Side-chain changes in a nanobody modelled against a Bacteroidota signal transducing protein

The starting design is a nanobody whose CDR3 loop lies along the edge of its target, a signal transducing protein from Bacteroidota, while its other loops and framework face a target helix. All structures and binding changes described here are computed predictions, not measurements. Residues are numbered sequentially along each chain, not by an antibody scheme.

Target sequence: MRDWQSVFKDNREYRALIVKEVLEDLDMQPVIVNKKVSAYGFGNFEIFVAPDQVIRAIKIIKEEIKFE

Starting design: QVQLQESGGGLVQAGGSLRLSCAASGHTSSIISMGWFRQAPGKEREFVGAIRWRSGSTSYADSVKDRFTISRDNAKNTVYLEMNNLKPEDTAVYYCAALLRLGGSPSGTLYLIYWGQGTQVTVSS

Here is the predicted structure of the unmutated complex.
């Protein structure tokens, strides 16, 4: 239950938000986490999903989203 | 294919209000959400707010919550951004975005994001 996994990371918030919206449209429950070090802006936004959704989420992100 | 046309940008004094519009044309039946992003010179493009087309539910960045309102007109395939109590830090190019879901295979979905050309909002002190 507590072993949710990161399926996407990007330093640009807008891309993480697009991924979150897509996964929600597919009835997953993605969680966005801001892992930037606030003082310097290093790090990423990450999307986590439940363990049983990981393989499906990775495939969707890799093959089915065009960010332009 | 979807085309997005923003309008309503301009110069406004701090404390003022402005309404942006974004009209979608083309294959609009595939739109699942629309929203607004903004980018000031030298800064990253940042999320402002979005509306889900099916449910009408909205979400907003913390920095604009309570000041900005997103609404839509389904008949015109248009999303609006009402901006109130504007501050100089709201100065940016505002971009409309549309997220489309396209079918076509057993797996069988493709998600595309389309961007407008942007409209300048300048808030003077």
């Amino acid at each position: 239950m507590r072993d949710w996994q990161s399926v996407f990371k990007d330093n640009r918030e807008y891309r993480a938000l697009i991924v979150k919206e897509v996964l929600e449209d597919l009835d997953m429950q993605p969680v966005i986490v801001n892992k930037k070090v606030s003082a310097y802006g290093f790090g990423n936004f990450e999307i986590f999903v439940a363990p049983d959704q990981v393989i499906r989420a990775i495939k969707i992100i890799k093959e089915e989203i065009k960010f332009e | 294919q979807v085309q997005l046309q923003e309008s309503g940008g301009g110069l406004v004094q701090a404390g003022g209000s402005l309404r942006l519009s974004c009209a979608a044309s083309g294959h609009t039946s595939s739109i699942i959400s629309m929203g607004w992003f903004r980018q000031a010179p030298g800064k990253e493009r940042e999320f402002v707010g979005a509306i889900r087309w099916r449910s009408g539910s909205t979400s907003y960045a913390d920095s604009v919550k309570d000041r900005f309102t997103i609404s839509r007109d389904n008949a015109k395939n248009t999303v609006y951004l009402e901006m109130n109590n504007l501050k100089p830090e709201d100065t940016a190019v505002y971009y409309c975005a549309a997220l489309l879901r396209l079918g076509g295979s057993p797996s069988g979905t493709l998600y595309l994001i389309y961007w407008g050309q942007g409209t300048q909002v300048t808030v003077s002190s």

The binder's Tyr111 and Ile113 form backbone hydrogen bonds with the target's Glu64 to Lys66 segment. Its Arg52 and Arg101 meet acidic residues on the helix, and its framework residues Phe37, Phe47 and Trp115 cover the target's Tyr14 and Leu17.

The first trial makes Arg101→Glu/Ser107→Tyr in CDR3. Arg101 forms a salt bridge with the target's Asp25, while Ser107 grazes its Glu64. The variant's engagement with the target likely fades sharply, and no reliable pose emerges. Placing an acid beside Asp25 is a plausible cause, although the tyrosine may contribute.

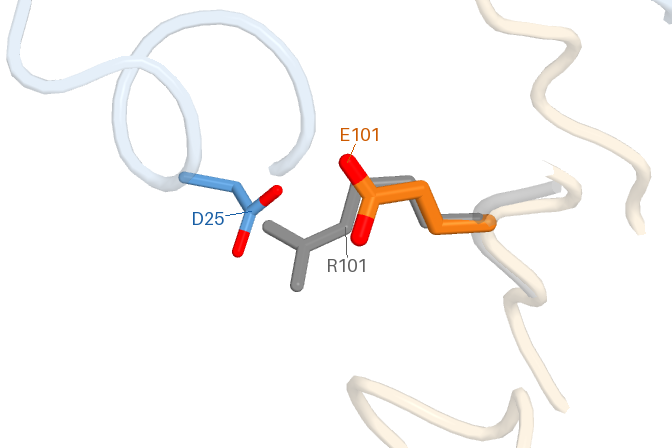
Arg101→Glu beside the target's Asp25, with the old side chain gray, the new one orange and target residues blue. Dashes in these pictures mark polar contacts in a single prediction; the text goes by what most predictions agree on, which may be fewer bonds.

The next trial combines Leu99→Met/Gly108→Asp/Tyr111→Asn in CDR3. Leu99 rests on the target's Glu21 and Val22, and Gly108 has no steady contact. Tyr111 lies against the target's Val22, Asp25, Leu26 and Ile65 and hydrogen-bonds to Asp25. Predicted binding is far worse than that of the starting design. The model finds no dependable arrangement, perhaps because asparagine cannot cover the ring's nonpolar site.

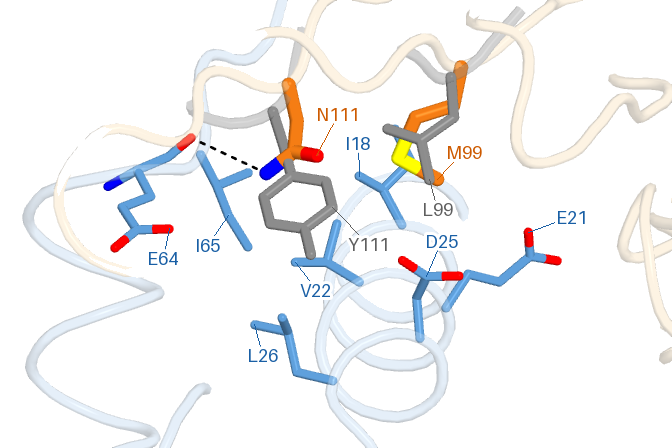
Tyr111→Asn and Leu99→Met near the target's Glu21, Val22, Asp25 and Leu26.

Leu110→Lys/Leu112→Lys replaces CDR3 leucines that both touch the target's Lys66, with Leu110 also reaching Glu64. The modelled variant is seemingly a stronger binder and becomes the best design so far. Lys112 still lies against Lys66, Lys110 only brushes the target's Glu63 and Glu64, and the binder's Glu44 loses a salt bridge to the target's Lys36. The contacts do not explain the gain, though positive charge may suit this acidic neighbourhood.

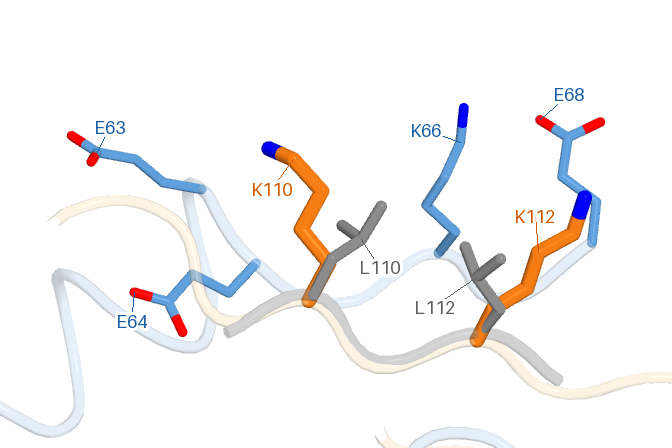
Leu110→Lys/Leu112→Lys beside the target's Glu63, Glu64, Lys66 and Glu68.

In Ile32→Val/Thr109→Ile, the original CDR1 isoleucine touches the target's Asp25 and the CDR3 threonine skims its Glu64. Engagement likely intensifies, and both mutations are carried forward with the lysines. Val32 keeps its contact, Ile109 settles against the target's Glu64 and Lys66, and the binder's Glu44 regains its bridge. Isoleucine may help by covering the nonpolar stems of those charged side chains, but its effect is not isolated.

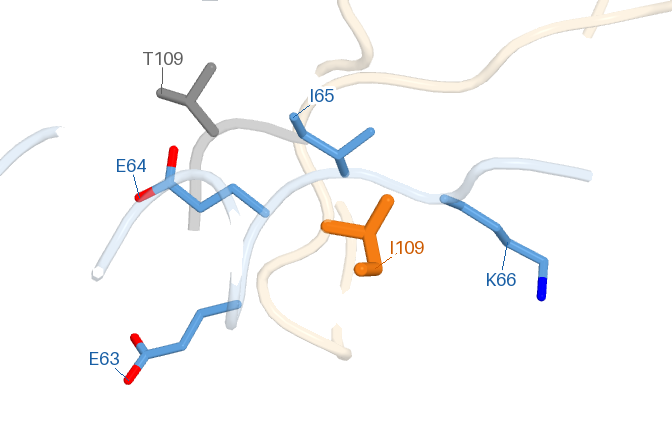
Thr109→Ile near the target's Glu64 and Lys66, with the earlier binder superimposed on the new pose.

Arg52→Tyr/Leu99→Asp alters the CDR2 arginine, which bridges the target's Glu21 and Glu24 close to its Lys20, and the leucine on its Glu21 and Val22. Binding is predicted to be far worse than that of the best design so far. No credible pose remains, probably because a positive charge leaves the acidic helix as a negative one arrives.

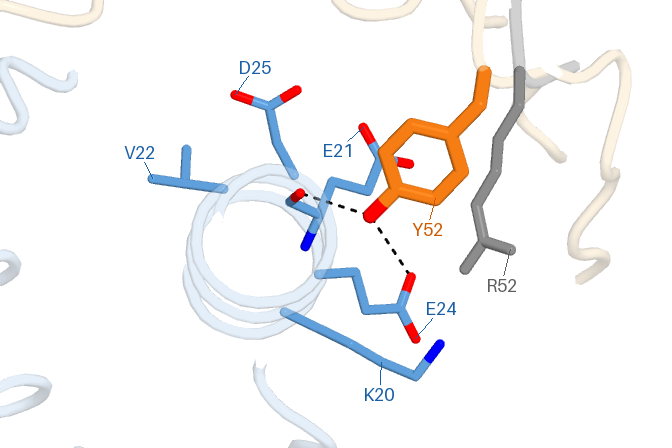
Arg52→Tyr near the target's Lys20, Glu21 and Glu24.

Val32→Lys/Lys112→Trp changes residues touching the target's Asp25 and Lys66, respectively. The modelled variant is seemingly no different as a binder and is not kept. Trp112 retains the Lys66 contact, and Lys32 gains a salt bridge to Asp25 while the binder's Arg101 loses its own. One bridge may simply substitute for the other.

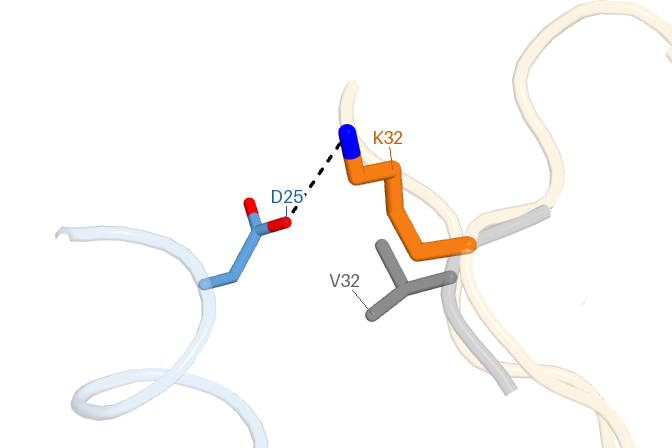
Val32→Lys beside the target's Asp25.

Lys110→Leu/Tyr111→Lys changes a lysine now backbone-bonded to the target's Glu64 and the tyrosine covering its Val22, Asp25 and Leu26. Engagement likely fades substantially. Leu110 touches the target's Glu64 and Lys66 without that bond, while Lys111 bridges to Asp25 but leaves Leu26. Since the starting design accommodates Leu110, the missing ring is the likelier main cause, and a salt bridge seems poor compensation.

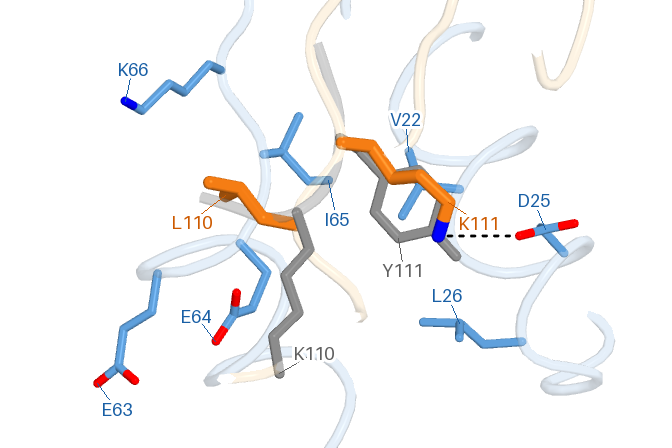
Tyr111→Lys and Lys110→Leu near the target's Val22, Asp25, Leu26 and Glu64.

Gly108→Leu/Tyr111→Leu replaces the same tyrosine and a glycine that lightly touches the target's Glu63 and Glu64. Predicted binding falls far below that of the best design so far, with no trustworthy pose. Leucine lacks tyrosine's flat ring and hydroxyl, so hydrophobicity alone may be insufficient, although losing glycine could also strain the loop.

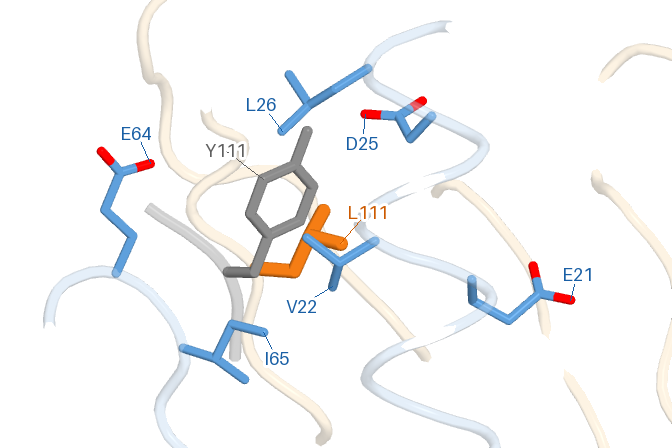
Tyr111→Leu near the target's Val22, Asp25 and Leu26, with the variant superimposed on the earlier pose.

Ser33→Ala/Arg52→Leu changes a CDR1 serine grazing the target's Glu21 and the arginine paired with its Glu21 and Glu24. The modelled variant is seemingly a much weaker binder. Both new residues merely brush Glu21, which points to the lost salt bridges as the probable cost.

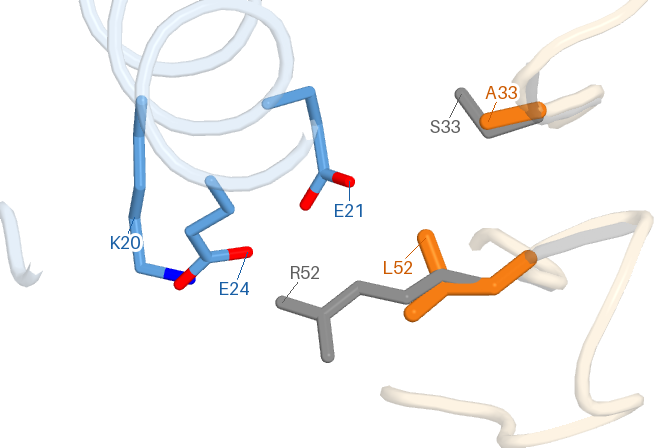
Arg52→Leu and Ser33→Ala near the target's Lys20, Glu21 and Glu24.

Arg52→Asn/Leu99→Pro/Ile109→Pro replaces that arginine along with the residues covering the target's Glu21 and Val22 and its Glu64 and Lys66. Engagement likely drops steeply, and the model cannot place the binder with confidence. The prolines may distort CDR3, but their effect cannot be separated from the lost charge.

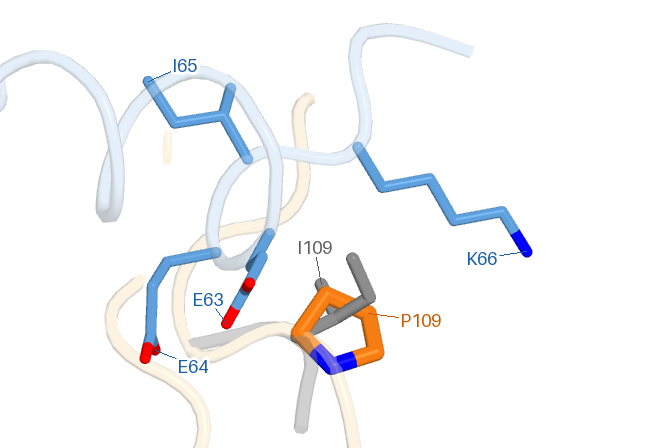
Ile109→Pro beside the target's Glu63, Glu64, Ile65 and Lys66.

Arg52→Glu/Arg101→Lys changes both arginines that bridge to the target's helix, at Glu21 and Glu24 and at Asp25. Computed binding is worse than that of the best design so far. Lys101 preserves its bridge, whereas Glu52 faces like charges and the binder's Glu44 loses its bridge. Losing the attraction at position 52 probably matters, though the contacts do not explain why this variant suffers less than the one with leucine there.

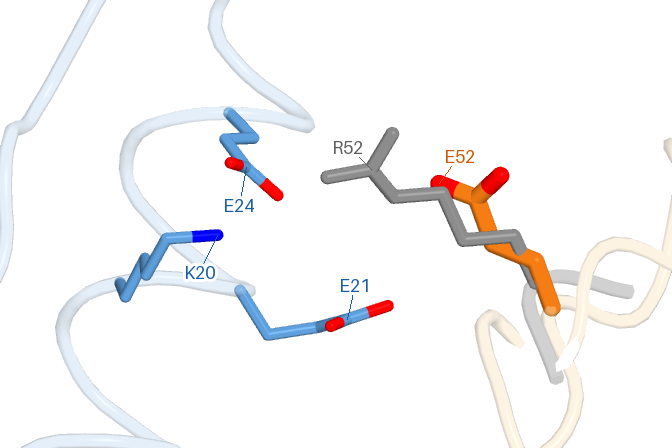
Arg52→Glu near the target's Lys20, Glu21 and Glu24.

Lys110→Pro/Ile113→Leu alters the lysine backbone-bonded to the target's Glu64 and a CDR3 isoleucine lying against its Ile18 and Phe67. The modelled variant is seemingly a far weaker binder. Proline, which has no amide hydrogen, loses the backbone bond, and Leu113 trades Phe67 for the target's Tyr14. Either change could loosen the loop's fit.

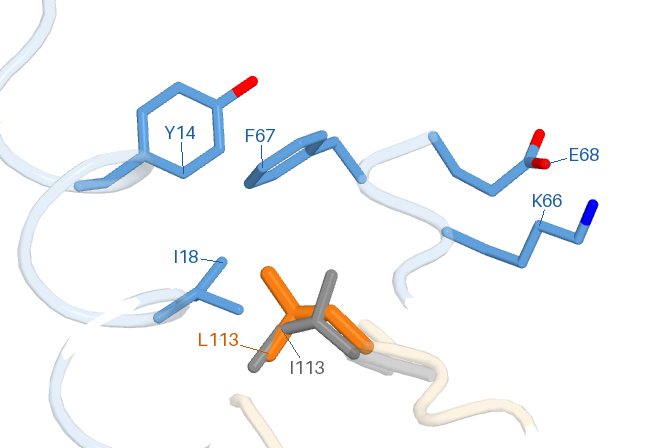
Ile113→Leu among the target's Tyr14, Ile18 and Phe67.

Ser29→Phe/Arg52→Lys/Arg54→Ser changes the arginine bridging the target's Glu21 and Glu24, plus CDR1 and CDR2 residues with no steady contact. Engagement likely intensifies, and this becomes the best design so far. Lys52 keeps both bridges and no longer crowds the target's Lys20, while Phe29 and Ser54 make no lasting contact. Reduced repulsion may explain the gain, but indirect effects of the other mutations remain possible.

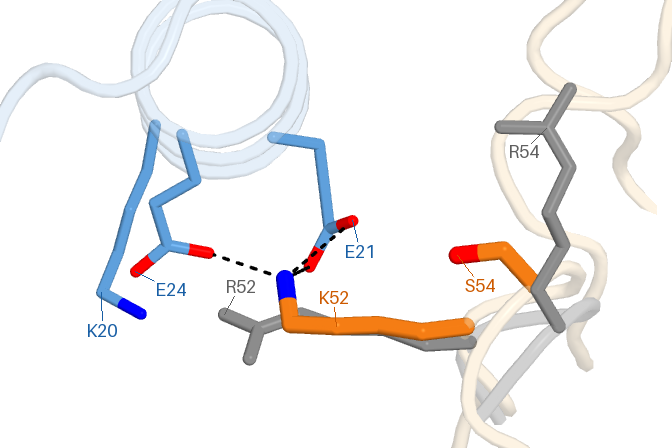
Arg52→Lys and Arg54→Ser, shown with the target's Lys20, Glu21 and Glu24.

Arg101→Asn/Tyr111→His replaces the arginine bridging the target's Asp25 and the tyrosine bonded to that same residue. Predicted binding is worse than that of the best design so far. Asn101 offers only a hydrogen bond. His111 keeps the tyrosine's hydrogen bonds and touches the target's Val22 and Leu26, but no longer lies against Asp25. Both the lost charge and the smaller ring may count.

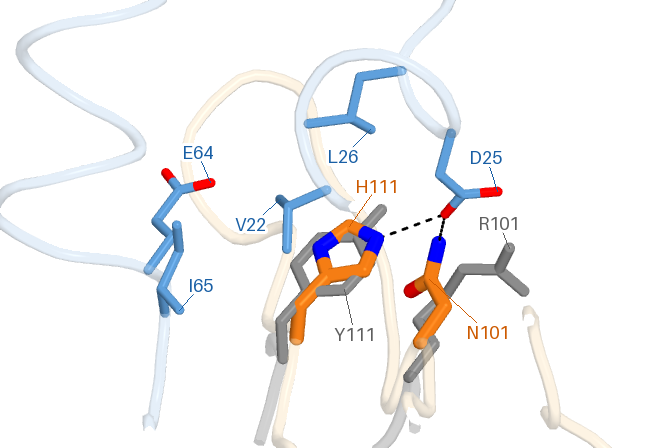
Tyr111→His and Arg101→Asn near the target's Val22, Asp25 and Leu26.

Ser33→Gly/Tyr111→His pairs that tyrosine mutation with removal of the serine skimming the target's Glu21. The modelled variant is seemingly a weaker binder. Gly33 has no steady contact, and His111 sits as in the previous trial. Their shared decline suggests that histidine only partly replaces tyrosine, though neither trial tests it alone.

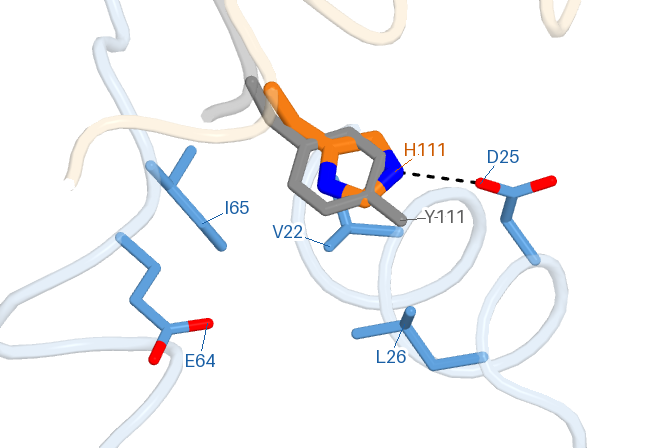
Tyr111→His near the target's Val22, Asp25 and Leu26.

Leu99→Val/Ile113→Tyr changes the leucine on the target's Glu21 and Val22 and the isoleucine on its Ile18 and Phe67. Engagement likely fades. Val99 shifts from Val22 to Ile18, and Tyr113 keeps its backbone bond but exchanges Phe67 for the target's Tyr14. These nonpolar sites appear sensitive to side-chain shape.

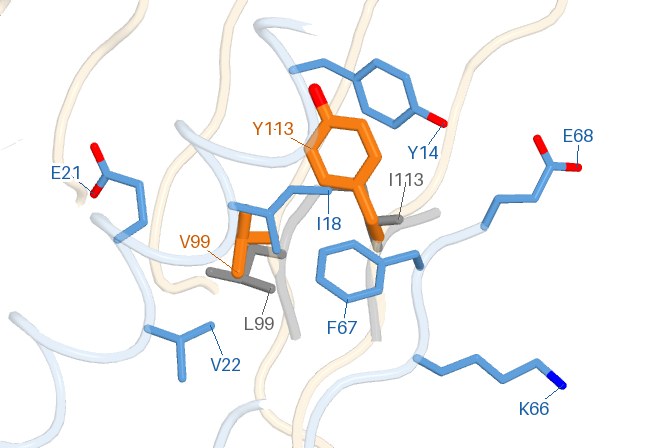
Ile113→Tyr and Leu99→Val near the target's Tyr14, Ile18, Val22 and Phe67.

Leu99→Ile/Ile109→Phe/Tyr111→Ser replaces that leucine, the isoleucine on the target's Glu64 and Lys66, and the tyrosine over its Val22, Asp25 and Leu26. Binding is expected to be far worse than that of the best design so far. Ile99 leaves Val22, Phe109 only grazes Glu64, and Ser111 retains just its backbone bonds. The binder's Ile113 also loses its backbone bond and its contact with the target's Phe67, suggesting that backbone pairing needs side-chain support.

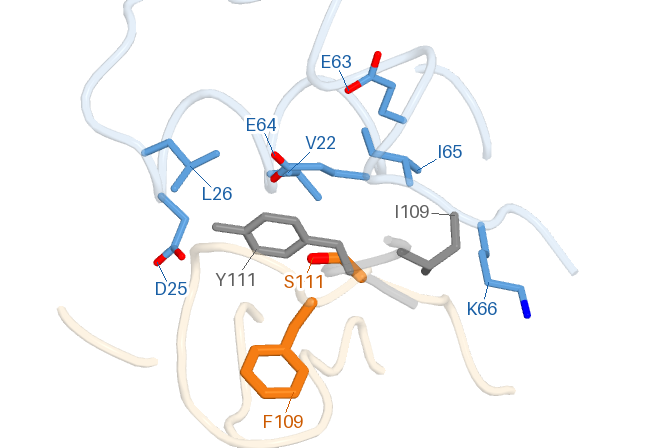
Tyr111→Ser and Ile109→Phe near the target's Val22, Leu26, Glu64 and Lys66.

The best design overall carries Ser29→Phe/Ile32→Val/Arg52→Lys/Arg54→Ser/Thr109→Ile/Leu110→Lys/Leu112→Lys. Its interface is modelled with confidence, and its predicted binding is far better than that of the starting design.

Final design: QVQLQESGGGLVQAGGSLRLSCAASGHTFSIVSMGWFRQAPGKEREFVGAIKWSSGSTSYADSVKDRFTISRDNAKNTVYLEMNNLKPEDTAVYYCAALLRLGGSPSGIKYKIYWGQGTQVTVSS

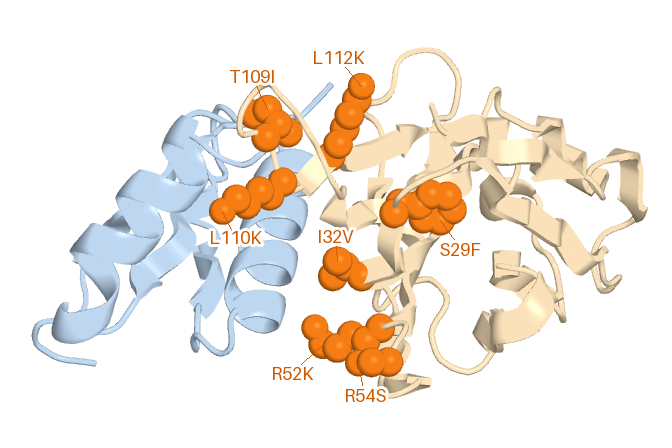
The whole final complex, with the target pale blue, the binder pale orange and side chains that differ from the start as orange spheres.

Against this target, the predictions favor positive residues facing the acidic helix: lysine at binder position 52 for Glu21 and Glu24, and arginine at 101 for Asp25. They favor tyrosine at 111 over the target's Val22 and Leu26, leucine at 99 reaching its Val22, and isoleucine at 113 reaching its Phe67, with the framework aromatics covering its Tyr14 and Leu17. CDR3 fares best with backbone bonds to the target's Glu64 and Lys66, isoleucine at 109 and lysine at 110, while positions 32 and 112 appear more permissive. Although the mutations were always tested in combination, the predictions argue against acids facing the helix, an uncharged residue at 52, prolines in the contacting part of CDR3, and replacing Tyr111.